# Side-chain swaps in a nanobody against a Gordonia EthD family reductase

Target, an EthD family reductase from Gordonia (possibly a single domain of the protein): MEPWAWITYENQEYSMYRVNVLYGPPDDREQFISYYENTHLPLAKAIPGSRNHAFAFNVSSLGEESPFFAVFSADFESFDKFEEGMASAEGKMAAADIANFASGGATIIHYQVMSVGLE

Starting nanobody (VHH): QVQLVESGGGLVQAGDSLTLSCAASGRILRLFWVGWFRQHPGKEREFVASITGRGGKTYYADSVKGRFTISRDDVKNMVYLQMNSLKPEDTAVYYCAALVEEEVGGGNALRLYWGQGTQVTVSS

Computed backbone of the complex, before any changes:
């Protein structure tokens, strides 16, 4: 019955659960970038259930100095999938690896994404 | 603020058993997992064992499977690592680590906490 499938698709909102890692300014920015791209990012991308991986360096803010140097973003289907991902072998290794390069610290925030219904 | 304090390290002989303890204090909104890492001289920290907050699921590194057992006591807020059949290659500083959610300012943040470490030395 094709009409029910079409109706189900129309009435469902896409639901994403987002994680960001906010990195403070490190002692050595060139070392941070090299390690992050070559070692850490492959670990972070391997976390089961994670998708839409993105990152940036040299983060700007309004004012003269940003409290953050870098940001990472990824999405999960749900909070439960995020929790499973973080508890996986890959998730534990990625979290523990932060200490190897993030001398300025890392803050991990996570939240349910809410759509405003834009077309 | 969460604090983790390890105890139970020491010098033992190959084949001996040893129990490490990790005492957690502070307010935890959500525990994702708690567990143990170790650091051999001159090397990076490596995963040893963990137990999840929800469901109590356990995970072990291949090098310790069958010899080490992780458990927890939620009444005492303690996590234990029972280490049996110890080998000289188990010599390392053992760190308790926990991935937790805590209240920070007007919101919540997920943070990884580390203990100070406890030395385990296994003589041949």
């Amino acid at each position: 019955m094709e009409p029910w499938a079409w109706i189900t698709y129309e009435n469902q909102e896409y639901s994403m659960y987002r994680v960001n890692v906010l990195y403070g300014p490190p002692d050595d920015r060139e070392q941070f970038i090299s390690y992050y791209e070559n070692t850490h990012l492959p670990l972070a991308k391997a976390i089961p259930g994670s998708r839409n991986h993105a990152f940036a360096f040299n983060v700007s803010s309004l004012g003269e100095e940003s409290p953050f140097f870098a940001v990472f973003s990824a999405d999960f289907e749900s909070f439960d999938k995020f929790e499973e991902g973080m508890a996986s072998a890959e998730g534990k290794m990625a979290a523990a690896d932060i200490a190897n390069f993030a001398s300025g610290g890392a803050t991990i925030i996570h939240y349910q994404v809410m759509s405003v219904g834009l077309e | 603020q969460v604090q983790l304090v390890e105890s139970g390290g020491g010098l033992v002989q190959a084949g001996d058993s040893l129990t490490l303890s990790c005492a957690a204090s502070g307010r935890i909104l959500r525990l994702f997992w708690v567990g143990w890492f170790r650091q051999h001289p001159g090397k990076e920290r490596e995963f040893v064992a963990s137990i999840t907050g929800r469901g109590g699921k356990t995970y072990y590194a291949d090098s310790v499977k069958g010899r080490f057992t992780i458990s927890r006591d939620d009444v005492k807020n303690m996590v234990y690592l029972q280490m049996n059949s110890l080998k000289p290659e188990d010599t390392a500083v053992y760190y308790c680590a926990a991935l937790v959610e805590e209240e920070v300012g007007g919101g919540n943040a997920l943070r990884l906490y580390w203990g100070q470490g406890t030395q385990v030395t296994v003589s041949s």

The site combined a helical surface of the target (F79, D80, F82, E83, M86, A87, K92, A95, A96 and N100) with a stretch of strand (T107 to H110). Residues are numbered sequentially along each chain, with no antibody numbering scheme. All structures and binding effects here were computed, not measured, and reflect how a predictive model rated each interface. Each trial was built on and compared with the incumbent, the best design up to that point.

## Trial 1: W33M

The binder's W33, in CDR1, hydrogen-bonded to the backbone of target M86 and lay against A87 and K92. Replacing it with methionine was expected to reduce affinity sharply. The variant could not be placed reliably on the target. Methionine lacks both the broad indole ring and its NH donor, and either loss may have mattered.

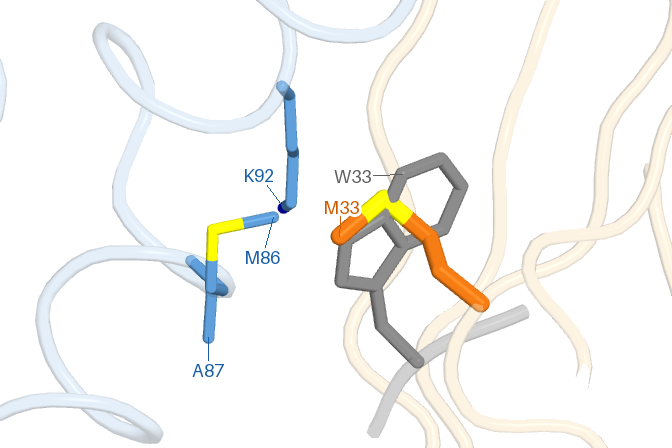
W33M beside target M86, A87 and K92, with the old side chain in gray, the new one in orange and target residues in blue. Dashes in these pictures mark polar contacts in a single prediction; the description keeps to bonds found in a majority of the models.

## Trial 2: L29V and E101D

Two binder side chains were shortened together: L29 in CDR1, which had no consistent contact with the target, and E101 in CDR3, which hydrogen-bonded to target H110. The pair ranked about level with the incumbent and was not kept.

D101 preserved the bond to H110, and V29 stayed out of contact. Elsewhere, binder L112 gained contact with target A96, while binder L110 lost contact with F82. These shifts may have offset each other, but the separate effects of the swaps could not be read.

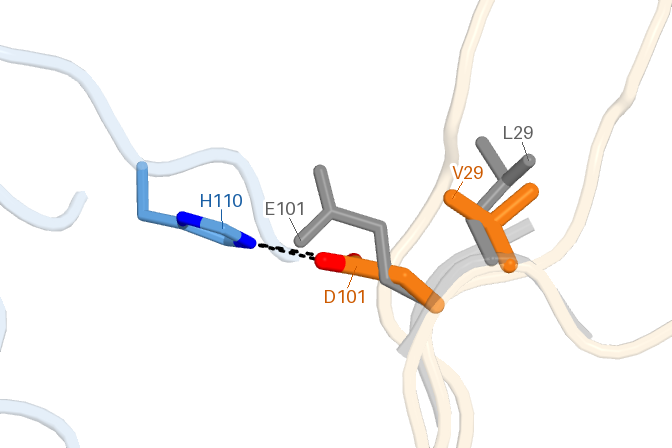
The L29V and E101D swaps, shown with target H110.

## Trial 3: Y59V

In the binder's CDR2, Y59 only grazed target A87 and K92. Valine in its place ranked worse. It retained just a faint contact with K92, which suggested that the longer aromatic side chain offered useful cover at this edge of the site.

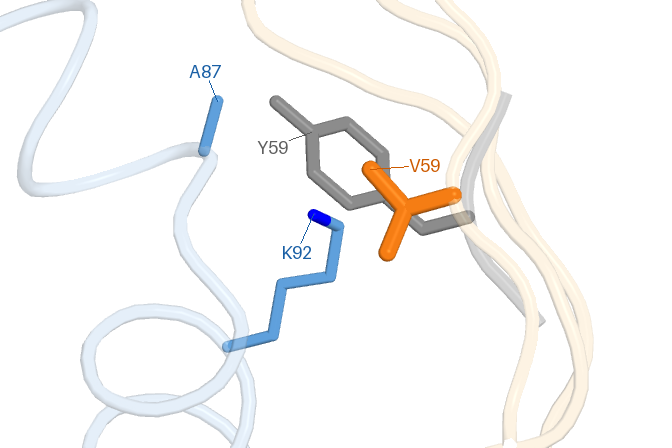
Y59V near target A87 and K92.

## Trial 4: V34I

This swap added a methylene group to binder V34, a CDR1 residue that did not engage the target. It was expected to enhance affinity greatly, and the variant became the incumbent.

I34 did not engage the target either, so its contacts left the gain unexplained. This position usually points into the nanobody core, where a slightly larger side chain might have steadied the neighboring F32 and W33.

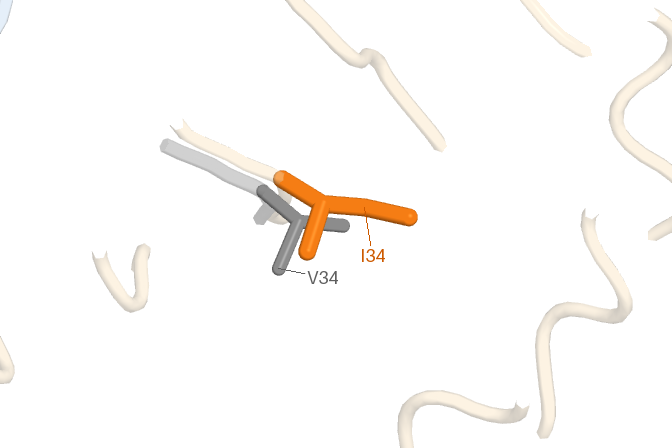
V34I, with no target residue near enough to be drawn.

## Trial 5: R54G

Binder R54, in CDR2, formed salt bridges with target D80 and E83. Removing its side chain was expected to hurt binding. G54 made no lasting contact, and the likely cost was leaving that acidic patch without its positively charged partner.

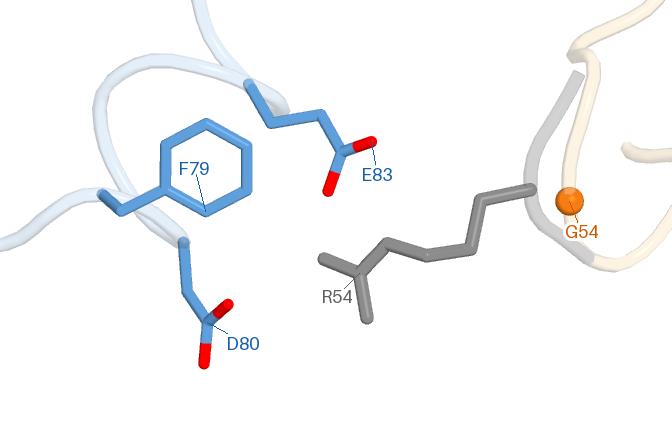
R54G opposite target F79, D80 and E83.

## Trial 6: F32I

The ring of binder F32, in CDR1, rested against target F79, F82, E83 and M86. With isoleucine there, the design ranked worse. Only the E83 contact survived. Isoleucine is hydrophobic too, but its shorter, branched shape apparently could not reach the target's aromatic rings and methionine.

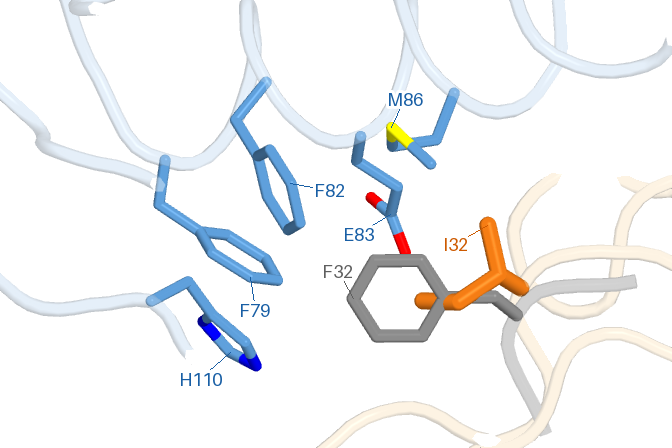
F32I among target F79, F82, E83, M86 and H110.

## Trial 7: S50N

The binder's S50, in CDR2, touched target K92 and hydrogen-bonded to it. A change to asparagine was expected to hurt considerably. N50 still met the lysine, but the hydrogen bond was gone. Although an amide can accept such a bond, this larger group probably could not take up the geometry available to the small hydroxyl.

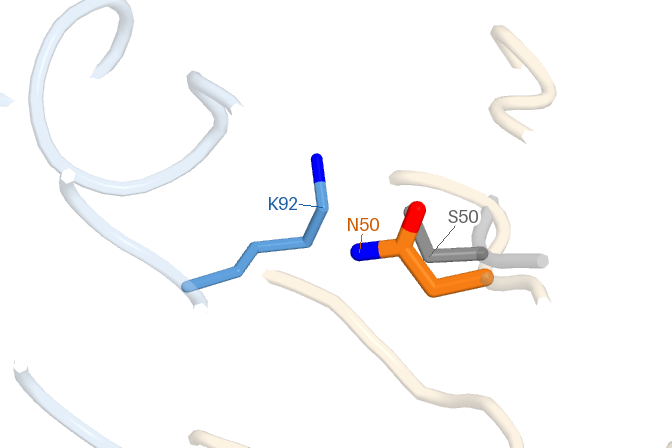
S50N next to target K92.

## Trial 8: F32W

Here tryptophan replaced binder F32, the CDR1 ring seated against target F79, F82, E83 and M86. The variant ranked far worse, and the model found no convincing arrangement for the complex. The indole may have been too bulky. Together with the isoleucine result, this suggested that the pocket selected for shape as well as hydrophobicity.

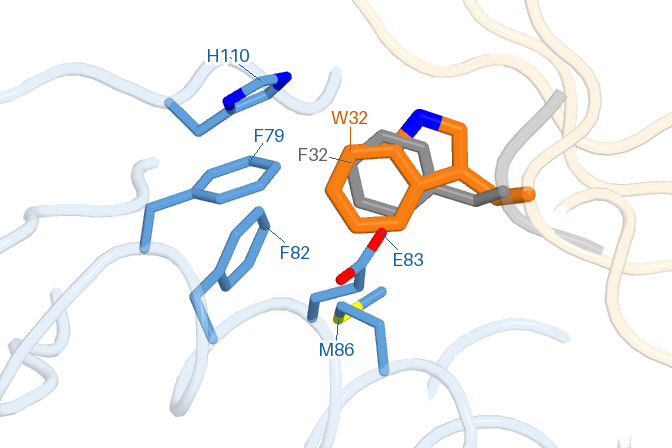
F32W with target F79, F82, E83, M86 and H110.

## Trial 9: R54Y

Tyrosine was tried in place of binder R54, the CDR2 partner of target D80 and E83. A large drop in affinity was expected. Y54 merely brushed E83 and could form no salt bridge. Like glycine it lacked the charge, and a rigid ring may also have been awkward to accommodate beside the acids.

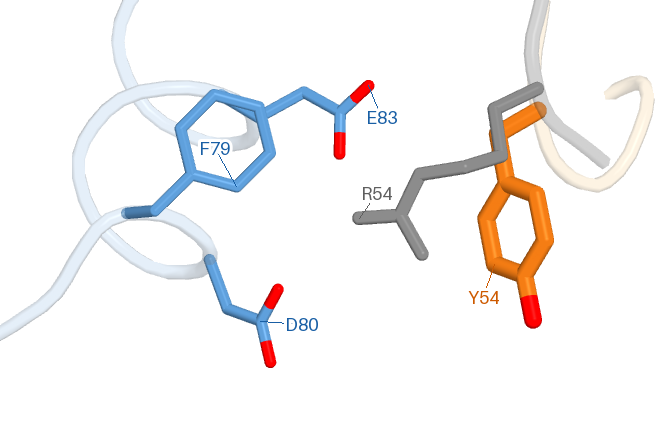
R54Y facing target F79, D80 and E83.

## Trial 10: E101D

Binder E101, hydrogen-bonded to target H110, was shortened to aspartate, this time alone and in the design carrying I34. The swap was expected to help, and it joined the incumbent.

D101 kept the bond to H110, while binder Y59 settled against target A87 and binder L112 gained A96. The shorter acid may have let the nanobody sit more snugly. Trial 2 had both included L29V and lacked I34, so either difference could have accounted for its level result.

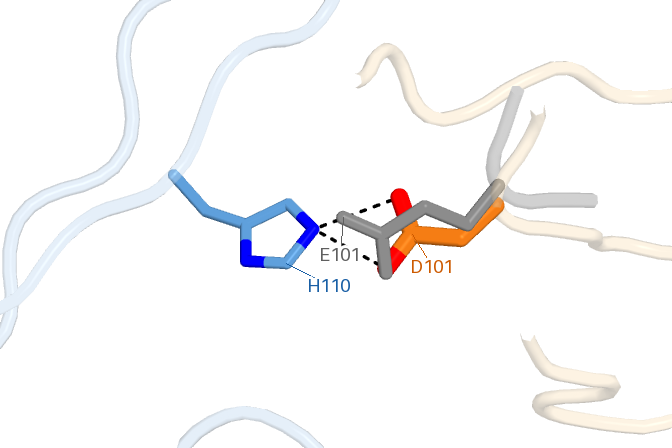
E101D alongside target H110.

## Trial 11: T52R and Y59I

Both swaps lay in the binder's CDR2, where T52 lightly touched target A87 and Y59 sat against it. Together they ranked worse than the incumbent.

R52 formed a salt bridge with E83 and pressed against A87, whereas I59 only skimmed A87 and K92. Losing the tyrosine may have outweighed the new bridge, in keeping with Y59V. However, T52R was never tried alone, and crowding a second arginine near R54 could also have carried a cost.

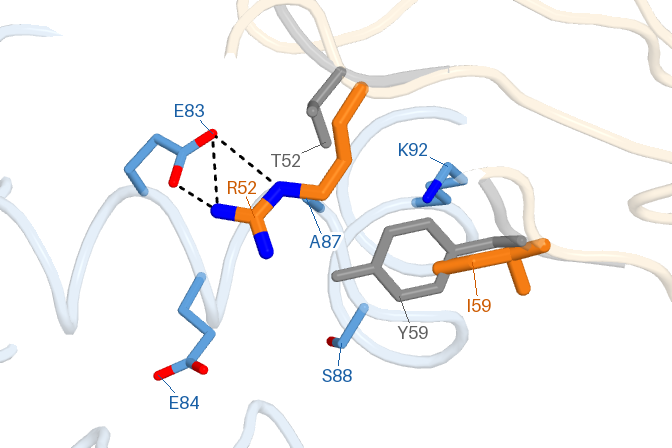
T52R and Y59I near target E83, E84, A87, S88 and K92.

## Trial 12: E102I and A109V

Two CDR3 residues of the binder became more hydrophobic: E102, which had no regular target contact, and A109, which grazed target T107 and I108. This combination was expected to enhance affinity, and both swaps were carried forward.

V109 made firm contact with T107, while I102 remained off the interface. Valine suits an extended backbone and may have fitted better along the target strand, beside the backbone hydrogen bond between binder L110 and target I108. Replacing the glutamate could also have altered the loop, so neither swap could be credited alone.

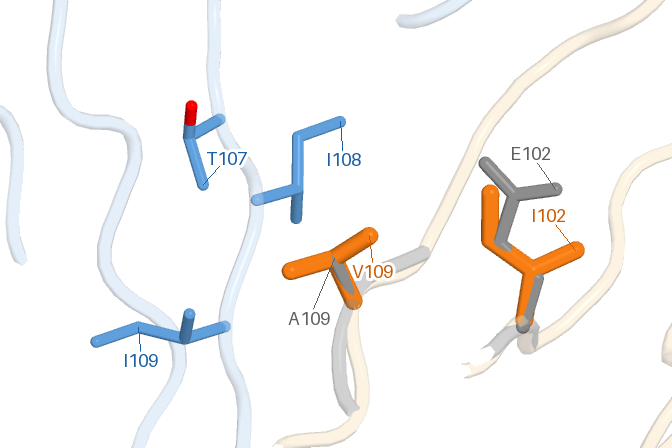
E102I and A109V, shown with target T107, I108 and I109.

## Trial 13: F32I

Isoleucine was tried at binder position 32 in the updated incumbent, whose F32 still contacted target F79, F82, E83 and M86. It ranked far worse. As before, I32 touched only E83, so the CDR3 changes had apparently done nothing to make the ring dispensable.

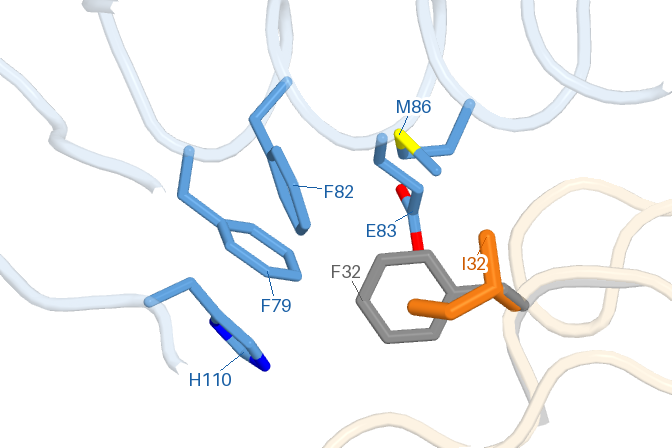
F32I surrounded by target F79, F82, E83, M86 and H110.

## Trial 14: F32N

Asparagine put a small polar amide where binder F32 had met target F79, F82, E83 and M86. The swap was expected to reduce affinity severely. No dependable binding position emerged, plausibly because the amide could neither fill this largely nonpolar pocket nor find good hydrogen-bonding partners within it.

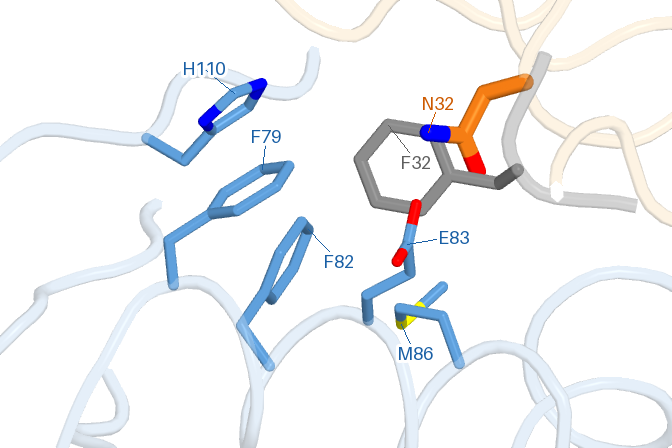
F32N with target F79, F82, E83, M86 and H110.

## Trial 15: W33E

Glutamate replaced binder W33, which bonded to the backbone of target M86 and covered A87 and K92. The design ranked much worse.

E33 touched A87 and formed a salt bridge with K92, but the bond to M86 disappeared. Binder F32 also lost M86, and binder S50 lost both its hydrogen bond and its packing with K92. The acid may have drawn the lysine away from serine. Since methionine had also fared badly, the missing indole was probably the shared problem.

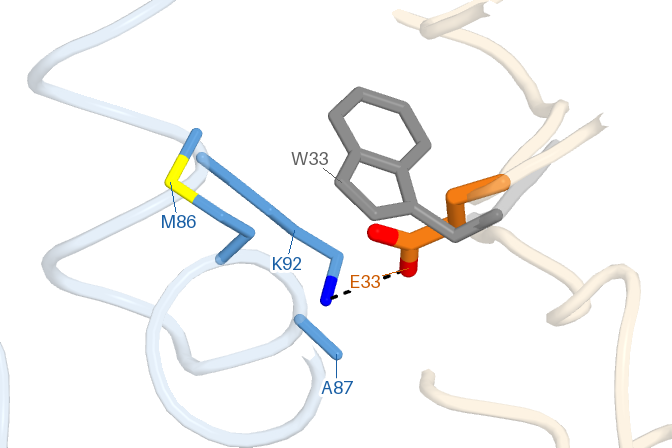
W33E beside target M86, A87 and K92.

## The resulting design

The best design came from trial 12 and carried V34I, E101D, E102I and A109V. It ranked far better than the starting nanobody, and its interface was predicted with confidence.

Final sequence: QVQLVESGGGLVQAGDSLTLSCAASGRILRLFWIGWFRQHPGKEREFVASITGRGGKTYYADSVKGRFTISRDDVKNMVYLQMNSLKPEDTAVYYCAALVDIEVGGGNVLRLYWGQGTQVTVSS

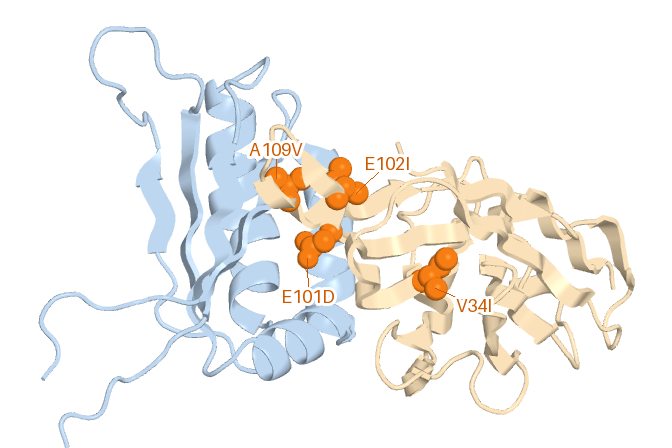
The whole final complex, with the target in pale blue, the binder in pale orange and the side chains that differ from the start as orange spheres.

## What this target wants from a binder

On the helical surface, the predictions favored phenylalanine at binder position 32 for the pocket around target F79, F82 and M86, and tryptophan at 33 to cover A87 and K92 and bond to the M86 backbone. They also favored a small hydroxyl at 50 for K92, a positive arginine at 54 for D80 and E83, and tyrosine at 59 over A87.

Along the strand, they favored a short acid at binder position 101 facing target H110, and V109 together with I102. Away from the interface, isoleucine was preferred to valine at 34. Binder R30, F37, F47, L99, L110, L112 and W114 supplied further modelled contacts, including the backbone pairing of L110 with target I108, but were never varied.

The changes to avoid, by these predictions, were resizing or removing the rings at 32 and 33, enlarging S50, neutralizing R54 and trading Y59 for a branched aliphatic residue. Neither variant that added a salt bridge while giving up an aromatic side chain was expected to bind better.